# A minibinder against 3-hydroxydecanoyl-[acyl-carrier-protein] dehydratase

An arginine on a target strand gives this site its character: it hydrogen-bonds to the binder's backbone where the first helix ends, and pairs with an aspartate on the second. The target is 3-hydroxydecanoyl-[acyl-carrier-protein] dehydratase, an enzyme of bacterial fatty acid synthesis, and the binder has 63 residues. All structures and outcomes here are computed predictions, untested by experiment.

Target sequence: MTIHTDKHSYSYDELIQCAQGNLFGAGNAQLPLPNMLMIDRIIEINQTGGQYGKGEIIAELDIRPDLWFFDCHFRNDPVMPGCLGLDAMWQLIGFFLGWSGGLGRGRALGCDEVKFSGQVLPENKKIAYHIHMKRIIMRKLVFGIADATMSVDGKQIYEGKGLRVGLFTREQSING

Starting binder: PTEQDMMQVTIIYIEILRPLLYNFNLSPAEDERLEDIIDQGVDVFVREGSKEALRRFLRRLAR

Here is the predicted structure of the unmutated complex.
Amino acid sequence: MTIHTDKHSYSYDELIQCAQGNLFGAGNAQLPLPNMLMIDRIIEINQTGGQYGKGEIIAELDIRPDLWFFDCHFRNDPVMPGCLGLDAMWQLIGFFLGWSGGLGRGRALGCDEVKFSGQVLPENKKIAYHIHMKRIIMRKLVFGIADATMSVDGKQIYEGKGLRVGLFTREQSING
Amino acid sequence: PTEQDMMQVTIIYIEILRPLLYNFNLSPAEDERLEDIIDQGVDVFVREGSKEALRRFLRRLAR
Repeated sequence: MTIHTDKHSYSYDELIQCAQGNLFGAGNAQLPLPNMLMIDRIIEINQTGGQYGKGEIIAELDIRPDLWFFDCHFRNDPVMPGCLGLDAMWQLIGFFLGWSGGLGRGRALGCDEVKFSGQVLPENKKIAYHIHMKRIIMRKLVFGIADATMSVDGKQIYEGKGLRVGLFTREQSING
Repeated sequence: PTEQDMMQVTIIYIEILRPLLYNFNLSPAEDERLEDIIDQGVDVFVREGSKEALRRFLRRLAR
């Protein structure tokens, strides 16, 4: 029996262990590997904080001009795709569910609203994400509902509301 | 049930039980009842193999 909720921060190397299936175990929540991983560290994760008192994550991503998406999105007009910030919010909600003891693989189930009101450029330094859990179901089904913000260099530029992630077990593998 | 089935089941809960799932002022007893209803619905779906049976179960409760 492994209890993760007494650990409240995670380094990059520990997030890579999660991405490799080595943190929450085979068949359970994983972060994506680079280059899809949009988080360098978790500064704080807990079960009681956040806007709703149901738990929160504070996480960061360092920005450098040589990040892959600046090279291709777009040629001569580098800007982080908004969808990657949205995906980071789902990545963190999935992490929260696994960290809380939920079993199964993470799947995004949508959101009620997302707003992009600013941009991340190559000269920026750091993104901060803040996830506020609203509803957590940890019974025969495992899923969470959260709100989230993303800030760049201290200025909030993204807001997600009603973000949803579930954890699901795989029945049988079918190779085709 | 497949992974895809259980994802669809979860989406049905979010559609039909949205007022309860998004009511963040439920008492502890109300939260427990909500969770029991969700478990019962999973049992209905697993037993009957039917998303329509699940919808009927949930709609009876949401009446």

That arginine is target R135. Binder helix 1 lies across target L109, F143 and F168, while helix 2 presents acidic side chains to target R139 and K140. Each variant makes one mutation in the baseline, the best binder so far, which is initially the starting design.

## Helix 2 and the amino terminus

The first mutation is E to K at position 35, where the glutamate rests against target I137 and forms a salt bridge with R139. As a result, predicted affinity is neither gained nor lost, and the baseline stays. The lysine still touches both residues. The salt bridge is gone, but binder E32 now pairs with target R139, which may compensate.

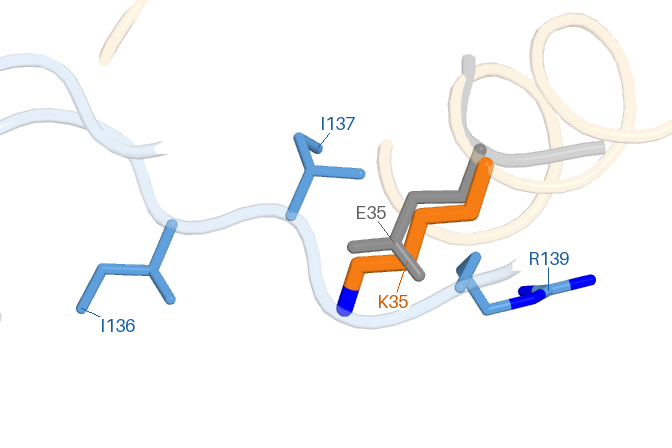
E to K at position 35, with the old side chain in gray, the new one in orange, and target I136, I137 and R139 in blue. Here and below, any dashes link polar atoms that lie close in one sampled model; the discussion ignores those that don't recur across predictions.

L to E at position 34 replaces a leucine that only grazes target R135. Modelled binding is down against the baseline. The glutamate forms a salt bridge with R135, but the backbones of binder L20 and L21 lose their hydrogen bonds to it. The new charge may draw the arginine out of a more useful arrangement.

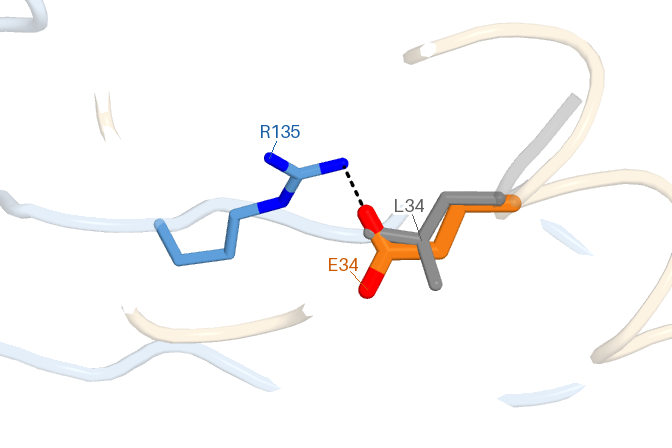
L to E at position 34, beside target R135.

P to Y at position 1 changes the binder's first residue, which just brushes target E171. With this mutation in place, the binder is predicted to hold the target as before, so proline is kept. The tyrosine makes equally little contact, suggesting that this position contributes little to the interface.

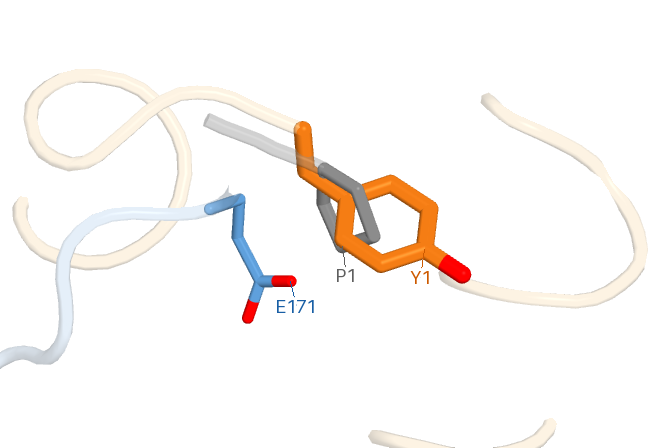
P to Y at position 1, with target E171.

## The two ends of helix 1

L to H at position 21 alters a residue that lies against target R135 and F143 and hydrogen-bonds to R135 through its backbone. The variant is predicted to bind less strongly than the baseline. Histidine touches target F143 and I145 but loses both the packing and the hydrogen bond with R135. A flat, polar ring probably fits here less well than leucine.

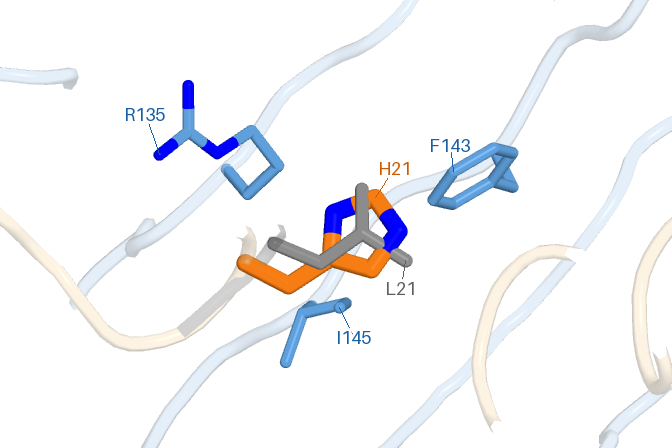
L to H at position 21, among target R135, F143 and I145.

M to I at position 6 replaces a methionine resting on target F168. Set against the baseline, the variant ranks lower for predicted binding. Isoleucine keeps that contact and also reaches target I174, as do binder V42 and V46. The added contacts do not explain the decline, though a stiffer, branched side chain may sit less comfortably against the ring.

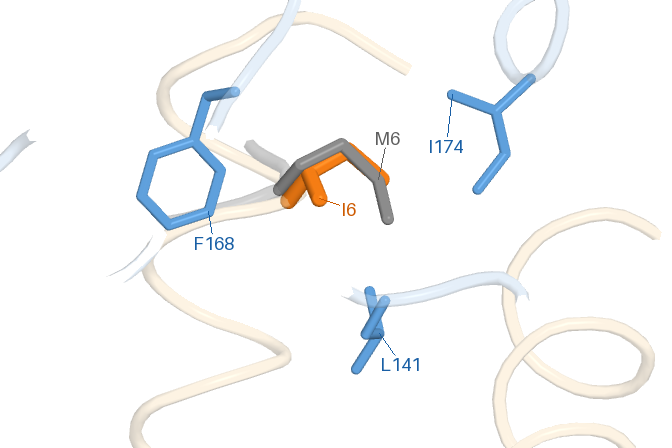
M to I at position 6, with target L141, F168 and I174.

## Helix 2 along the target's basic residues

D to W at position 39 removes an aspartate that lies against target R139 and K140, forming a salt bridge with the former and a hydrogen bond to the latter's backbone. On this prediction, the mutation would weaken binding. Tryptophan keeps only the packing. Nearby contacts shift too: binder E32 replaces E35 in pairing with target R139, and binder L20 loses its backbone bond to target R135. Bulk seems a poor substitute for these polar interactions.

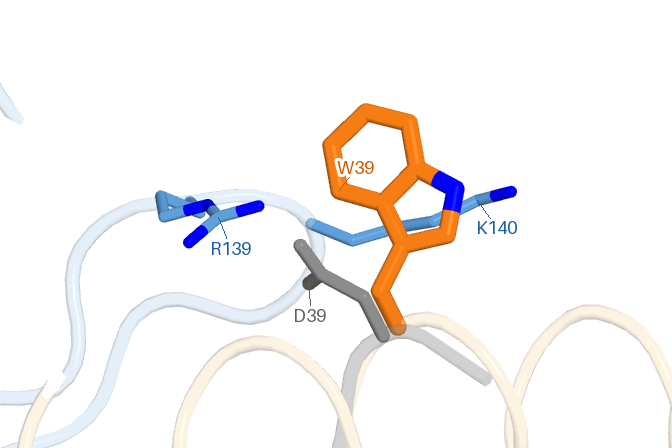
D to W at position 39, beside target R139 and K140.

D to N at position 39 exchanges the same aspartate for a neutral residue of similar shape. As a result, predicted affinity falls. Asparagine preserves the packing and the hydrogen bond to target K140, losing only the salt bridge with R139. Both variants at this position therefore point to the negative charge as important.

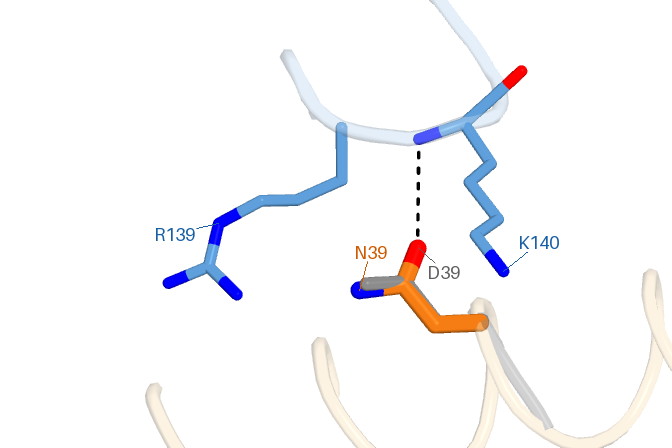
D to N at position 39, beside target R139 and K140.

L to F at position 34 puts an aromatic ring in place of the leucine that skims target R135. Computed binding is down relative to the baseline. Phenylalanine makes only glancing contact with target R135 and I137, and although some contacts appear elsewhere, binder Y22 loses its hydrogen bond to target R164. The larger side chain may alter how the helices settle.

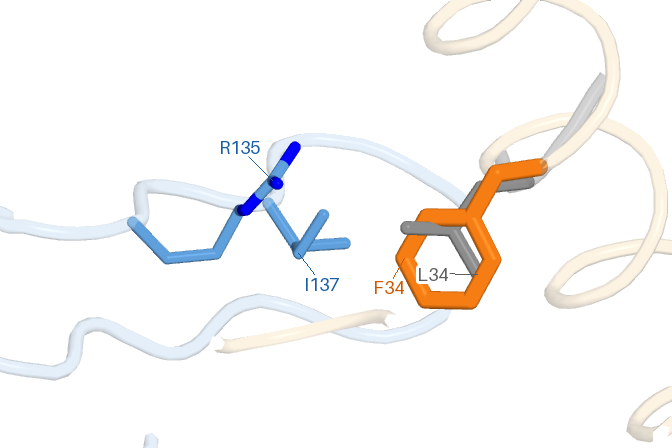
L to F at position 34, with target R135 and I137.

## Helix 1 across the strands

I to E at position 14 replaces an isoleucine that leans on target R164. Once it is made, the binder is expected to hold the target more loosely. Glutamate keeps the contact and adds a salt bridge with R164, but binder Y22 loses its hydrogen bond and packing with target D112. The new pair plausibly disturbs a network worth more than it adds.

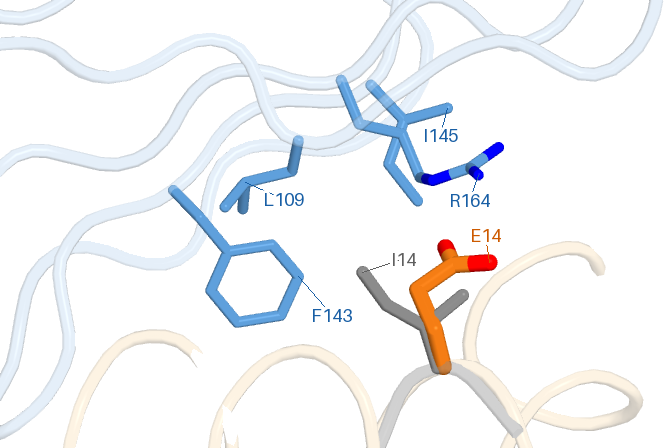
I to E at position 14, among target L109, F143, I145 and R164.

M to S at position 6 shortens the side chain lying on target F168. In the model, this variant binds less strongly than the baseline. Serine still touches F168, but offers little nonpolar surface and is less suited to a helix. Together with the isoleucine result, this suggests a preference for methionine's long, flexible, helix-friendly chain.

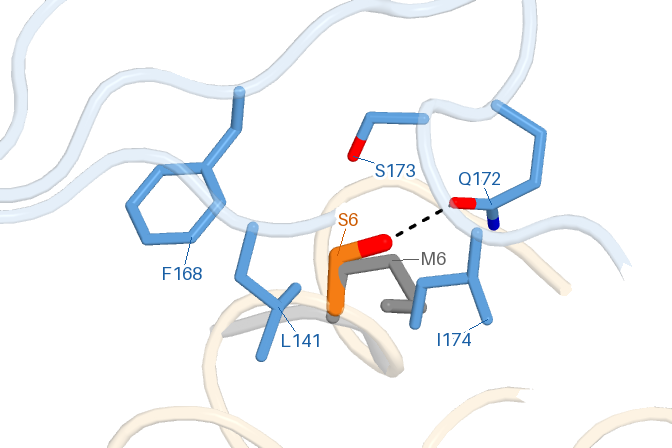
M to S at position 6, with target L141, F168, Q172, S173 and I174.

## The rim of the interface

D to Q at position 36 neutralizes an aspartate that forms a salt bridge with target R139. Compared with the baseline, the variant ranks about equally for predicted binding and is not carried forward. Glutamine has no lasting target contact, and binder Y22 loses its hydrogen bond to target R164. Binder E35 and D39 still pair with the loop arginine, which may make this salt bridge dispensable.

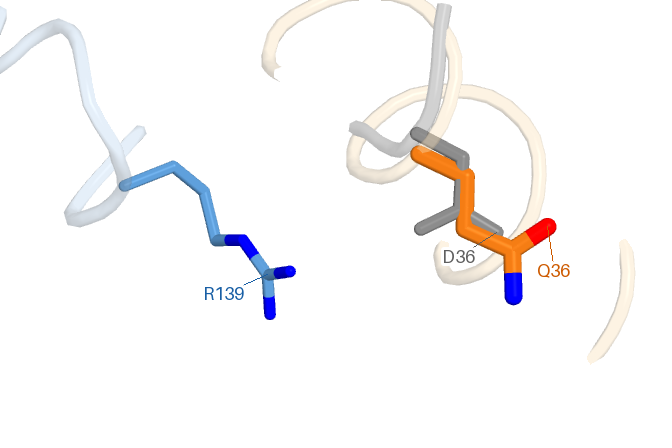
D to Q at position 36, with target R139.

T to H at position 2 changes a residue with no persistent target contact. The prediction is that this would make binding weaker. Histidine makes no stable contact either, so the interface offers no explanation. Threonine often caps the start of a helix, and losing that role is one possibility.

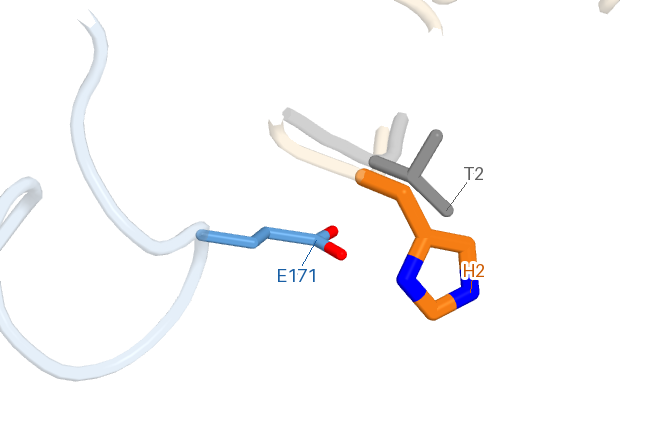
T to H at position 2, with target E171.

## Around target K134 and R135

L to W at position 21 enlarges the residue that sits against target R135 and F143. As a result, much predicted affinity is lost. Tryptophan touches both and reaches target I145, but its backbone no longer bonds to R135. Binder Y22 also loses its packing with target I145 and its hydrogen bond to R164. Like histidine, this ring appears to misplace the helix end, and its greater bulk may crowd its neighbor as well.

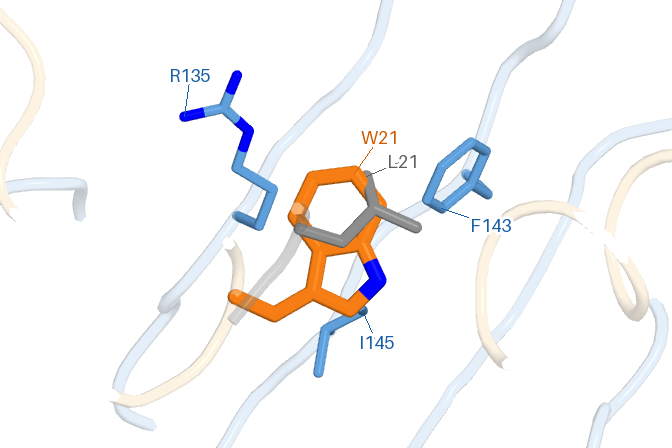
L to W at position 21, among target R135, F143 and I145.

L to V at position 34 trims the leucine at the fringe of target R135. Predicted binding is down against the baseline. Valine has no sustained contact with the target. Since glutamate, phenylalanine and valine all fall short at a position with so little direct contact, leucine may serve mainly to support the binder's own fold.

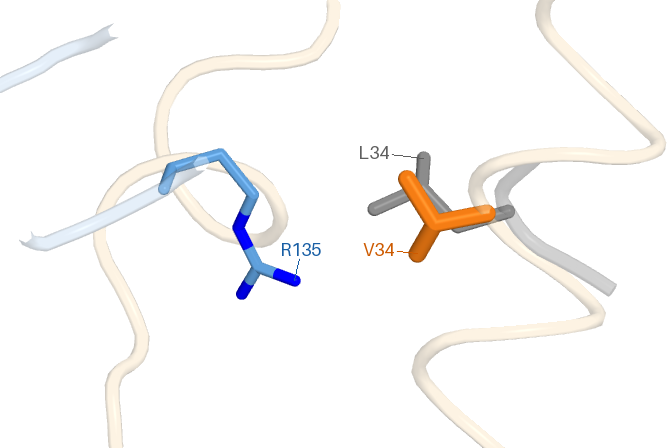
L to V at position 34, with target R135.

F to T at position 24 changes a residue in the loop after helix 1, where phenylalanine rests on target K134. With threonine in place, the binder is predicted to bind far more tightly, and this variant becomes the baseline. Threonine contacts target Y52 and K54 as well as K134, and binder Y22 now reaches K134 too. A small polar residue probably lets the loop settle closer to this lysine-bearing surface than a bulky ring allows.

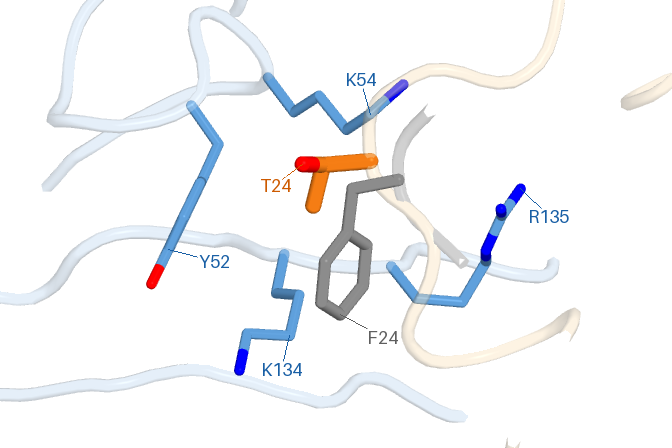
F to T at position 24, among target Y52, K54, K134 and R135.

## The nonpolar face of helix 1

Y to L at position 13, made in the baseline carrying T24, replaces a tyrosine lying against target L141. The variant is predicted to bind more strongly than that baseline and takes its place. Leucine itself hardly reaches L141, but binder I14 gains contact with target F143, and binder E35 with target I137. The benefit may be indirect, with a smaller side chain letting both helices seat better.

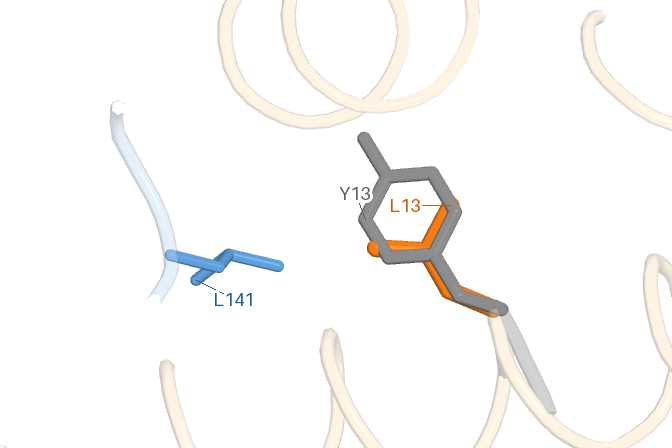
Y to L at position 13, beside target L141.

M to I at position 7, made in the baseline carrying L13 and T24, replaces a methionine touching target R107 and F168. Against that baseline, the variant ranks about equally for predicted binding, so methionine stays. Isoleucine keeps the F168 contact and loses the one with R107, which suggests that the latter adds little here.

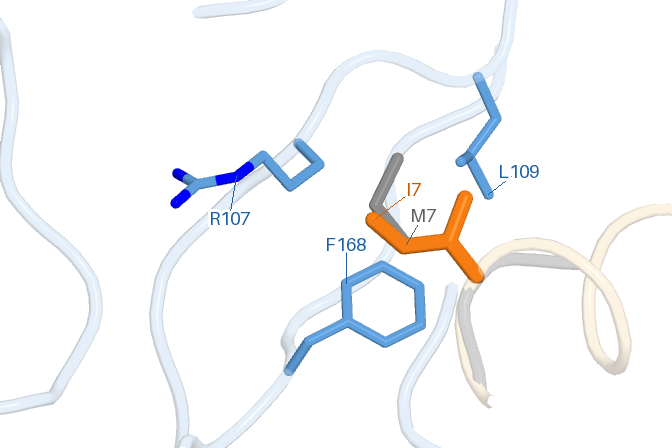
M to I at position 7, with target R107, L109 and F168.

## The whole interface

The best design combines F to T at position 24 with Y to L at position 13. It ranks far above the start for predicted binding, and its interface is modelled with confidence.

Final binder: PTEQDMMQVTIILIEILRPLLYNTNLSPAEDERLEDIIDQGVDVFVREGSKEALRRFLRRLAR

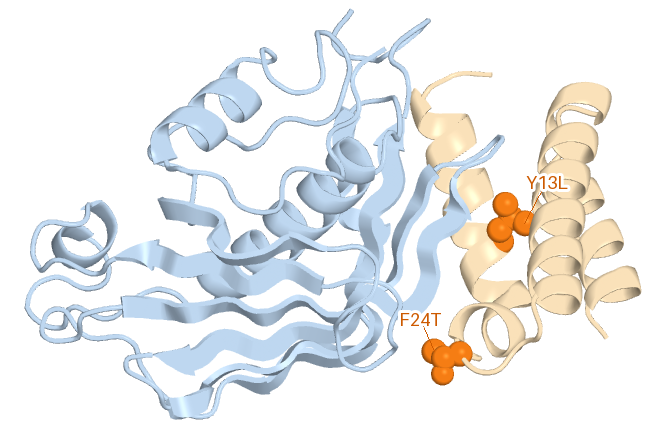
The final complex, with the target in pale blue, the binder in pale orange, and the side chains that differ from the start as orange spheres.

The predictions favor a largely nonpolar helix 1 face, with binder M6, M7, T10, I11 and I14 covering target L109, F143 and F168. Position 6 prefers methionine to isoleucine or serine, position 13 prefers leucine to tyrosine, and position 14 prefers isoleucine to an acid. Binder R18 and Y22 supply polar contacts to target D112.

At the helix end, the models favor keeping the backbones of binder L20, L21 and N23 bonded to target R135, with leucine at position 21 and a small polar threonine at position 24. On helix 2, binder I38 and V42 cover target I137 and L141, while acids meet target R135, R139 and K140. The charge at position 39 appears important, whereas those at positions 35 and 36 can each be given up singly.

The predictions argue against rings at position 21, a bulky phenylalanine at position 24, and casual changes to binder T2 or L34, however little they touch the target. They also disfavor new salt bridges that come at the cost of existing hydrogen bonds.